Mutations in a minibinder designed against a bacterial dTTP/UTP pyrophosphatase

Target sequence: MTQLILASTSSRRQEILKKANIPFVILPPDINEEAFDKSDPKSMVCELARNKALSVLNKVNDDDIVLGVDTIVYIDNVVLGKPADRADARNMMKMLSGRKHSVISGVCLIGKNGFIKNFHVETEVVFNKLDENEIEEYINTDEPYDKAGGYAIQGLASKFISGINGCYYNVMGLPLSEIYSVIKNII

Starting binder sequence: QFYIFPGKGQSVELMEDLIKQFDDGPKIAENLIANLQELIDNGEATDEEIQFKADLTEALERARQ

The two are predicted to dock like this:
Amino acid sequence: MTQLILASTSSRRQEILKKANIPFVILPPDINEEAFDKSDPKSMVCELARNKALSVLNKVNDDDIVLGVDTIVYIDNVVLGKPADRADARNMMKMLSGRKHSVISGVCLIGKNGFIKNFHVETEVVFNKLDENEIEEYINTDEPYDKAGGYAIQGLASKFISGINGCYYNVMGLPLSEIYSVIKNII
Amino acid sequence: QFYIFPGKGQSVELMEDLIKQFDDGPKIAENLIANLQELIDNGEATDEEIQFKADLTEALERARQ
């Protein structure tokens, strides 16, 4: 019996899979630090996703499929991580205000028997122009500080986003439709 | 905050270590390389899968030395 093994501790990724009624088991990835090349963000997220999946592969059964995911916010050749503090969150909101940016996830689906898919998914996100009061009110909440790019499309920042082109759940951190298309006939 | 990879060296080193740690590590790596090559031969491989095959091939070679 094939099980999907989620190599992630992200509560958002778990919630997305649960809501879609996709059964899974969690194995936390064993990587001590992230390393990436900001000049090639698609290669970076795919490599990070792959390393997360590989780090738990010895702990699974032969028929299991391991899912690793890594997600970034990308604008102007800059990867926006989690804000370090309020000033950093302010700068991120100013960079995103009134513009389009990319949310890019790397995905690795891998099994001991040699099953392998490793790809990226990109979603375009459009922010409204934000005035200074909107930014200050937002960065004074708790929401920005554990989110790539300093925002959550499913949360308080939902009112700042006028549209997306791509998978909504990719913006949350798990490109569900592309993952499902790969796994639907094997789980 | 970010880190600079020295090219692909860290990824290959991680794969080499994992191959050495797994009971069937070389066999698992061979199975993956074969399937990645099949994707390449069929014109179905992503750039990421092509790079993964290259890195994994190098890692397997290092692990056997």

The site spans a target helix running from Cys46 to Asn58 and a neighbouring pair of strands, which carry Ile110, Gly114, Ile116 and Asn118 and turn at Lys112 and Asn113. The binder, of 65 residues, faces it with three helices and their adjoining loops. All structures and outcomes described here come from computation, not measurement. Every mutation is in the binder, and each variant is built on the running best, initially the starting design.

The first variant changes glutamate 48 to serine in helix 3, where the glutamate rests against target Cys46. It is predicted to outperform the starting design and becomes the running best. Serine keeps that contact and adds hydrogen bonds to target Arg50 and Asn118, although binder Phe5 loses contact with target Glu47. A short hydroxyl side chain appears well placed to link the target's helix and strand.

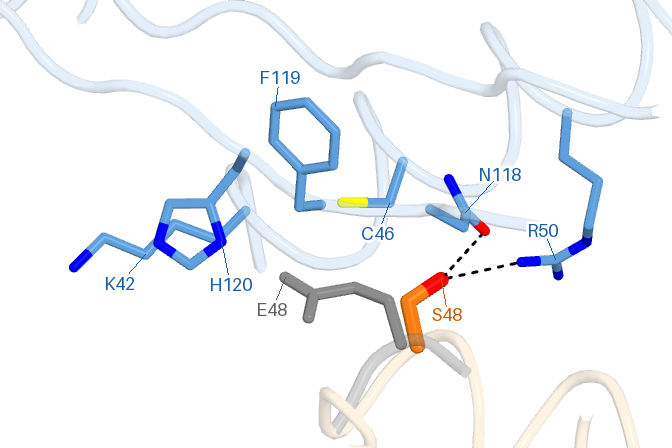
Glutamate 48 to serine near target Cys46, Arg50 and Asn118, with the old side chain gray, the new one orange and target residues blue. These views use one predicted model apiece and draw its polar contacts as dashes; the text follows the consensus of the predictions, so the two can differ.

Phenylalanine 52 to tryptophan enlarges a helix 3 residue that packs against target Arg50, Leu54, Ile110 and Ile116. Predicted binding deteriorates sharply, and the mutation is dropped. Tryptophan keeps all these partners and reaches target Cys108 and Asn118, while binder Glu49 gains a salt bridge to target Lys117. The added contacts do not explain the loss; the larger ring may fit the pocket poorly.

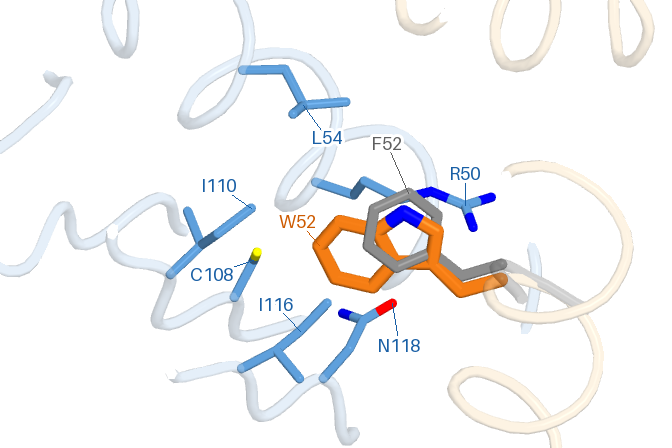
Phenylalanine 52 to tryptophan among target Arg50, Leu54, Cys108, Ile110, Ile116 and Asn118.

Aspartate 17 to asparagine removes a charge from a helix 1 position with no persistent target contact. Binding is expected to be comparable, so the running best stands. Asparagine is equally detached from the target, which probably explains the indifference.

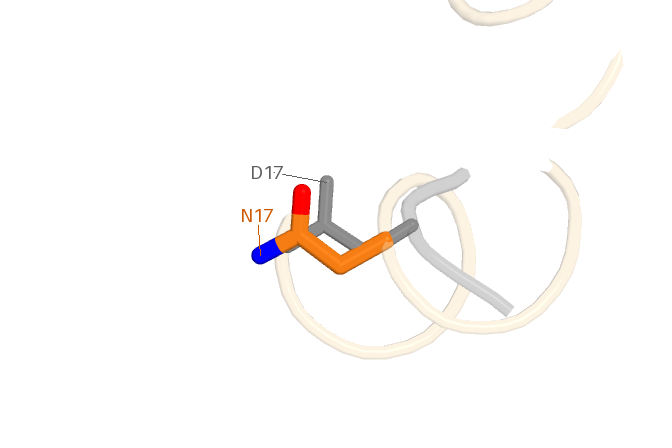
Aspartate 17 to asparagine, with no target residue near enough to draw.

One variant combines asparagine 31 to threonine, leucine 32 to methionine, asparagine 35 to alanine and threonine 46 to tyrosine. In helix 2, Asn31 grazes the target's turn, Leu32 lies against Ile110, Gly114 and Ile116, and Asn35 hydrogen-bonds to the Gly114 backbone; the loop residue Thr46 bonds to the target's Asn118 backbone. The variant is modelled to perform worse than the running best and is set aside. Methionine retains only Ile110, and both hydrogen bonds disappear, though binder Ser48 gains one to the Asn118 backbone. Any of these losses could contribute.

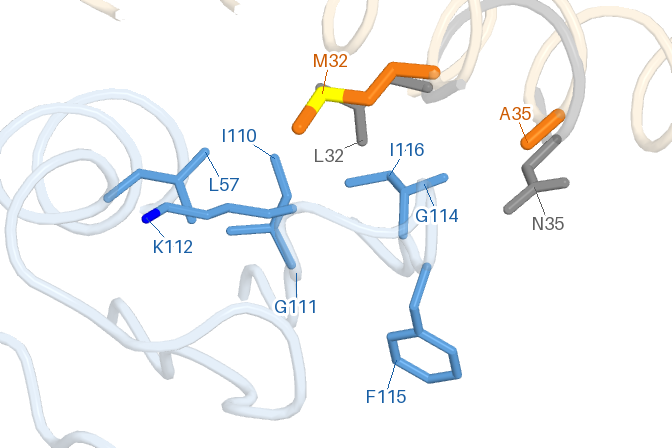
Leucine 32 to methionine and asparagine 35 to alanine beside target Ile110, Gly114 and Ile116.

Glutamate 13 to glutamine, aspartate 17 to asparagine, isoleucine 28 to valine and asparagine 31 to arginine are made together. The two helix 1 residues make no lasting target contact, Ile28 rests on target Lys112, and Asn31 only brushes the turn. Predicted binding improves, and all four mutations are carried forward. Valine still meets Lys112, while arginine hydrogen-bonds to that residue's backbone and packs against target Asn113. Arginine's longer reach is a plausible cause, but this variant does not isolate it.

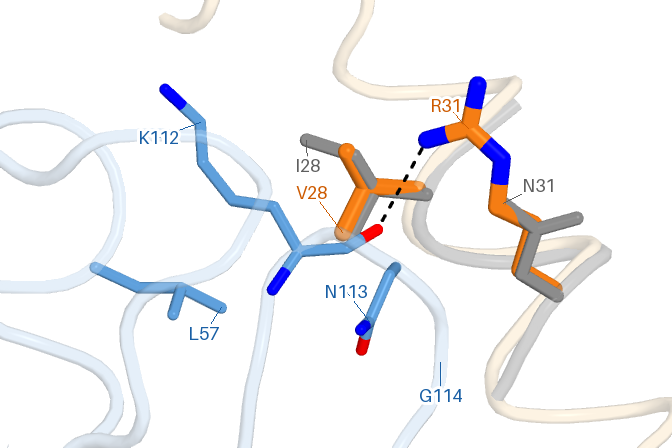
Asparagine 31 to arginine and isoleucine 28 to valine near target Lys112, Asn113 and Gly114.

Another set comprises glutamine 10 to valine, phenylalanine 22 to valine, valine 28 to isoleucine and arginine 31 to asparagine. Gln10, in helix 1, lightly touches target Asn32, Glu34 and Phe36; the loop residue Phe22 lies on target Leu57 and Asn58; Val28 and Arg31 meet the turn. The set is predicted to underperform the running best and is discarded. The hydrogen bond to Lys112 goes, Val10 makes no stable contact, and Val22 keeps only Asn58. This is consistent with a useful Arg31, though the causes cannot be separated.

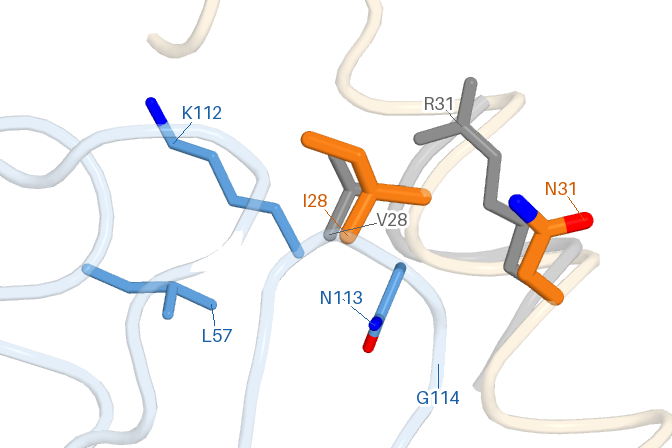
Arginine 31 to asparagine and valine 28 to isoleucine near target Lys112, Asn113 and Gly114.

Glutamine 10 to methionine alone tests the light contacts with target Asn32, Glu34 and Phe36. Computed binding deteriorates, and glutamine stays. Like valine, methionine has no lasting partner here. An amide may suit this partly polar edge better than a hydrophobic group, although such faint contacts make the explanation tentative.

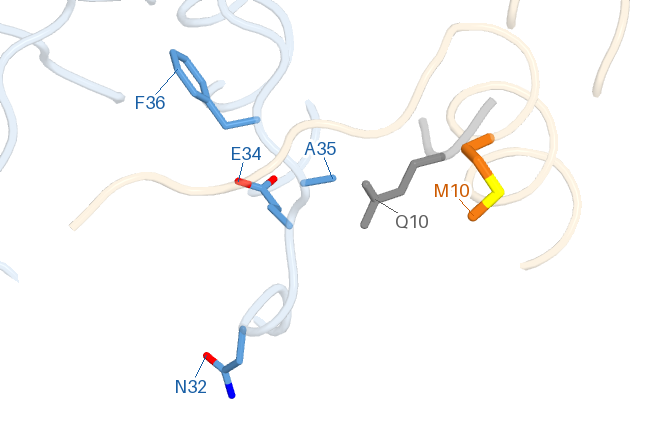
Glutamine 10 to methionine near target Asn32, Glu34, Ala35 and Phe36.

Glycine 7 to histidine, glutamine 10 to threonine, phenylalanine 52 to leucine and aspartate 55 to asparagine form one variant. Gly7 sits in a loop without target contact, Gln10 skims the site's edge, Phe52 occupies its pocket, and Asp55, in helix 3, lies near the like charge of target Glu47. Binding is expected to be much poorer, and none is kept. Leucine holds target Arg50 and Ile116 but loses Leu54 and Ile110, and the other new residues make no sustained contact. An underfilled pocket may outweigh any relief of charge repulsion, though no mutation is isolated.

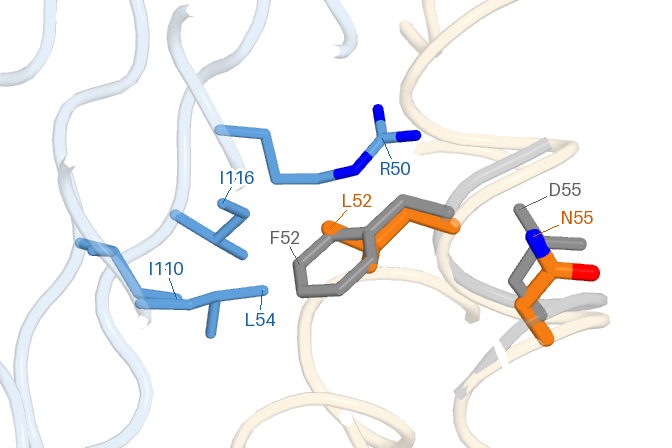
Phenylalanine 52 to leucine and aspartate 55 to asparagine, with target Arg50, Leu54, Ile110 and Ile116.

Lysine 27 to glutamate reverses a helix 2 charge that has no regular target partner. The variant is modelled on par with the running best and is not adopted. Glutamate finds no partner either, and a new approach of binder Asp24 to the like-charged target Asp62 has little apparent cost.

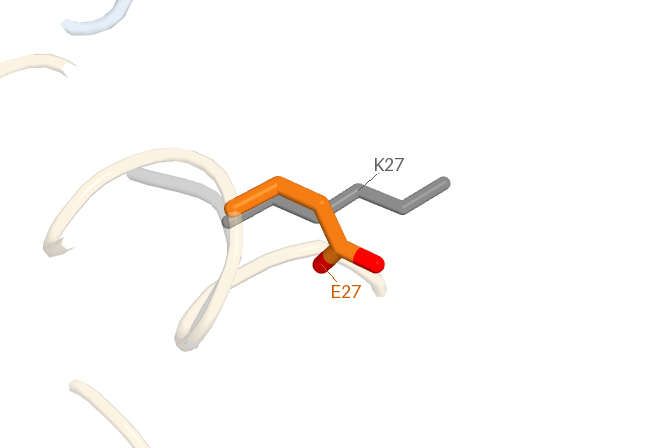
Lysine 27 to glutamate, with no target residue within drawing range.

Phenylalanine 22 to leucine replaces the ring lying on target Leu57 and Asn58. Predicted binding improves, giving a new running best. Leucine retains only Asn58, so the contacts do not account for the gain. A medium-sized aliphatic side chain may settle more easily in this loop; valine, which also kept only Asn58, was not tested alone.

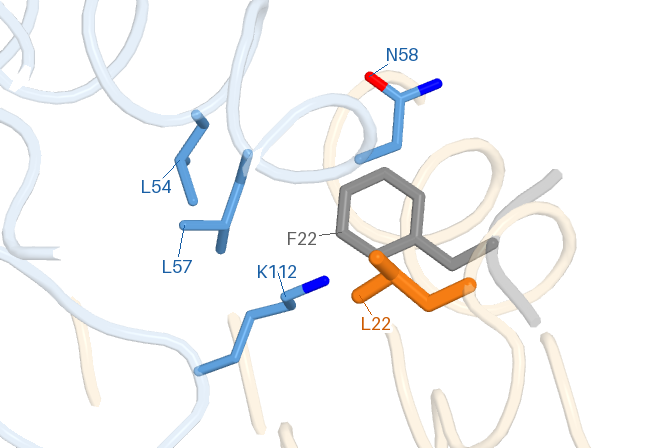
Phenylalanine 22 to leucine near target Leu54, Leu57 and Asn58.

Phenylalanine 52 to tyrosine adds a hydroxyl to the ring held by target Arg50, Leu54, Ile110 and Ile116. The variant is predicted to underperform the running best, which is retained. The partners are unchanged, and the hydroxyl gains no hydrogen bond to the target. As with tryptophan, extra bulk and a polar group may be unwelcome in this largely hydrophobic pocket.

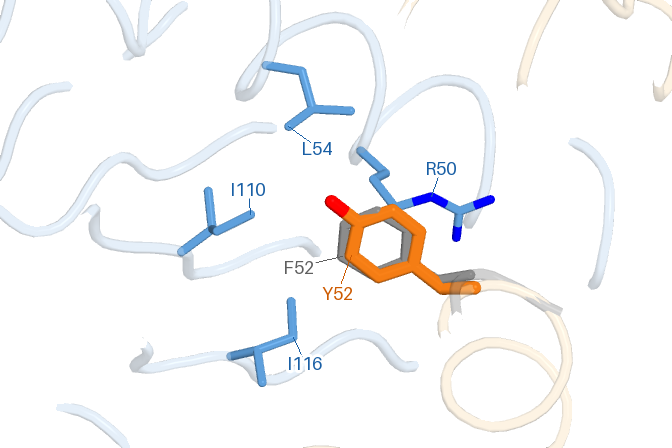
Phenylalanine 52 to tyrosine among target Arg50, Leu54, Ile110 and Ile116.

Leucine 32 to isoleucine, serine 48 to alanine, glutamate 49 to arginine and phenylalanine 52 to isoleucine are introduced at once. Leu32 and Phe52 share target Ile110 and Ile116, Ser48 bonds to target Arg50 and Asn118, and Glu49, also in helix 3, bonds to the Asn118 backbone. Computed binding deteriorates greatly, and the set is rejected. The binder cannot be placed reliably, so no new contacts can be described. Disturbing hydrophobic packing and polar anchors together probably leaves too little to position it.

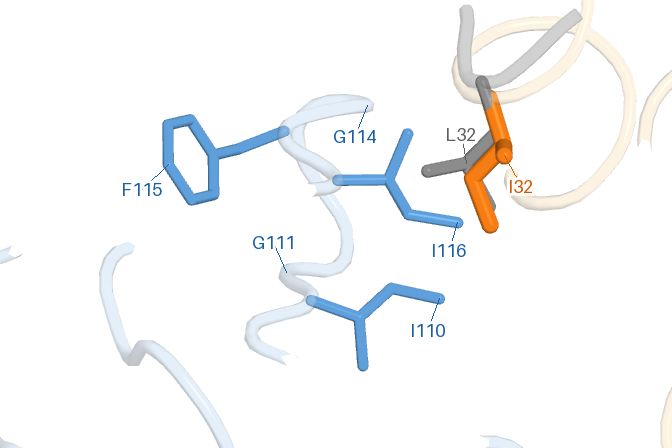
Leucine 32 to isoleucine, with target Ile110, Gly114 and Ile116.

A further variant makes phenylalanine 5 to valine, proline 6 to histidine, leucine 14 to aspartate and leucine 32 to alanine. In the opening loop, Phe5 has no consistent contact and Pro6 grazes target Ala35; Leu14, in helix 1, rests on target Asn51, and Leu32 covers the strands. Binding is expected to be far poorer, so these are not retained. The loop residues touch the target only faintly, aspartate loses Asn51, and alanine reaches only Ile116. Losing both leucines plausibly outweighs a new salt bridge from binder Glu49 to target Lys117.

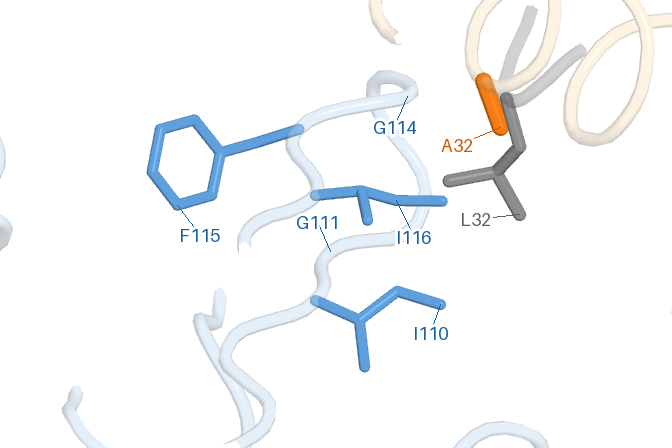
Leucine 32 to alanine beside target Ile110, Gly114 and Ile116.

Leucine 32 to glutamine singles out the residue against target Ile110, Gly114 and Ile116. The variant is modelled to perform far worse than the running best, and leucine remains. No dependable binding arrangement emerges. An amide is probably costly to bury against two isoleucines, and the earlier variants suggest that shape may matter here as well as hydrophobicity.

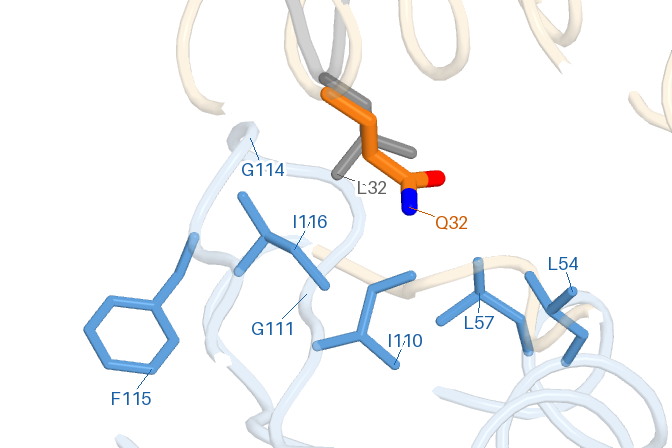
Leucine 32 to glutamine, laid onto the earlier design's pose, near target Ile110, Gly114 and Ile116.

Arginine 31 to glutamine, leucine 39 to valine, glutamate 49 to arginine and aspartate 55 to phenylalanine are combined. Arg31 and Glu49 bond to the target backbone at Lys112 and Asn118, respectively; Leu39, in helix 2, brushes target Ile116 and Lys117, and Asp55 brushes target Arg50. Predicted binding suffers heavily, and the running best stands. The binder docks differently, with only glancing contacts from the new residues. Loss of both backbone hydrogen bonds may be a cause of the move or a consequence.

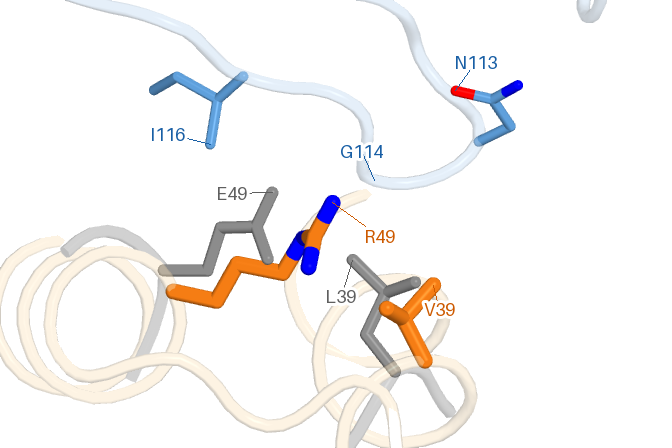
Glutamate 49 to arginine and leucine 39 to valine near target Asn113, Gly114 and Ile116, with the old binder laid onto the new pose.

Phenylalanine 52 to glutamine puts a flexible polar chain in place of the ring between target Arg50, Leu54, Ile110 and Ile116. It is predicted to underperform the running best and is dropped. The binder shifts, and glutamine loses Leu54 and Ile110. A new salt bridge from binder Asp55 to target Arg50 seemingly cannot replace that hydrophobic packing.

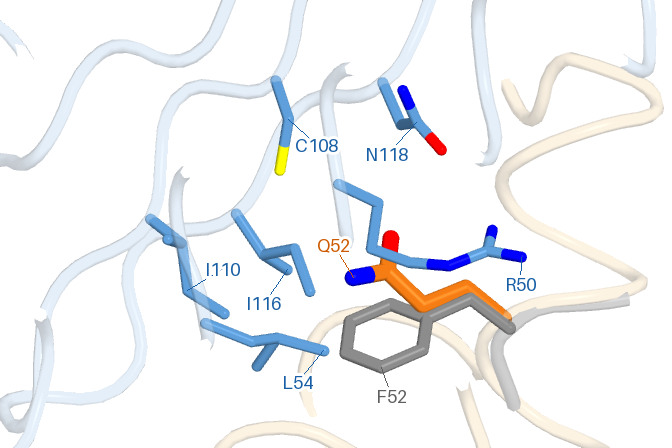
Phenylalanine 52 to glutamine among target Arg50, Leu54, Ile110 and Ile116.

Serine 11 to glycine, valine 28 to isoleucine, arginine 31 to asparagine and serine 48 to glutamate make up another variant. Ser11, in helix 1, hydrogen-bonds to target Glu47 and Asn51, Val28 and Arg31 meet the turn, and Ser48 bonds to target Arg50 and Asn118. Computed binding deteriorates markedly, and the set is discarded. The hydrogen bonds at positions 11, 31 and 48 are lost, with glutamate bonding to target His120 instead. These losses probably add up, and glycine may also loosen helix 1.

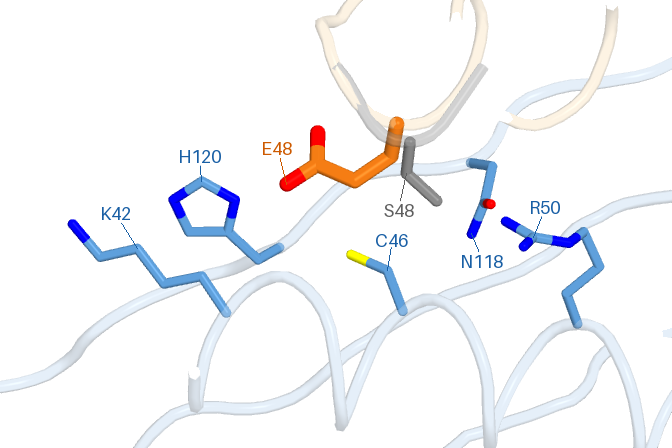
Serine 48 to glutamate near target Cys46, Arg50, Asn118 and His120.

The best design overall carries glutamate 13 to glutamine, aspartate 17 to asparagine, phenylalanine 22 to leucine, isoleucine 28 to valine, asparagine 31 to arginine and glutamate 48 to serine. It is predicted to bind far better than the starting design, through a confidently modelled interface.

Final binder sequence: QFYIFPGKGQSVQLMENLIKQLDDGPKVAERLIANLQELIDNGEATDSEIQFKADLTEALERARQ

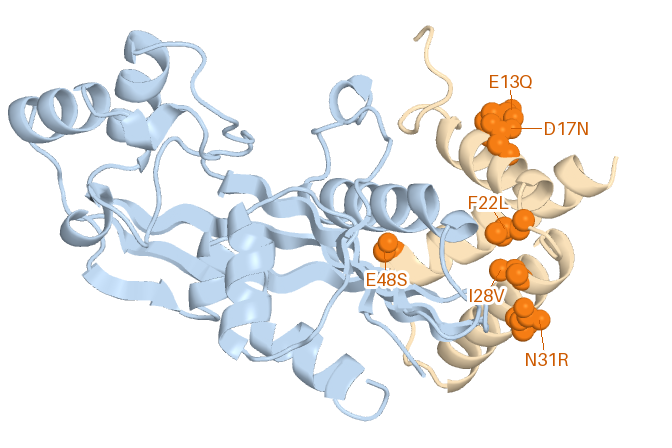
The final complex, with the target pale blue, the binder pale orange and side chains that differ from the start as orange spheres.

For this target, the predictions favor a closely fitted hydrophobic centre: binder Leu32 against target Ile110, Gly114 and Ile116, and binder Phe52 in the pocket of Arg50, Leu54, Ile110 and Ile116. Every variant altering either fares worse, and single mutations argue against glutamine at both and against larger rings at 52. Binder Leu14, Met15, Leu18 and Leu22 extend the packing along the target helix, with leucine preferred to phenylalanine at 22, and Leu36 adds to the cover of target Ile116.

Around this centre, the predictions favor polar side chains of suitable reach, most clearly serine rather than glutamate at 48, bonding to target Arg50 and Asn118. Glutamine is preferred to methionine at 10. Support for binder Ser11, and for Arg31, Asn35, Thr46 and Glu49 along the target backbone, comes from combined mutations and is less certain. Charge changes at the non-contacting positions 17 and 27 make little predicted difference, and trading central packing or these hydrogen bonds for a peripheral salt bridge is best avoided.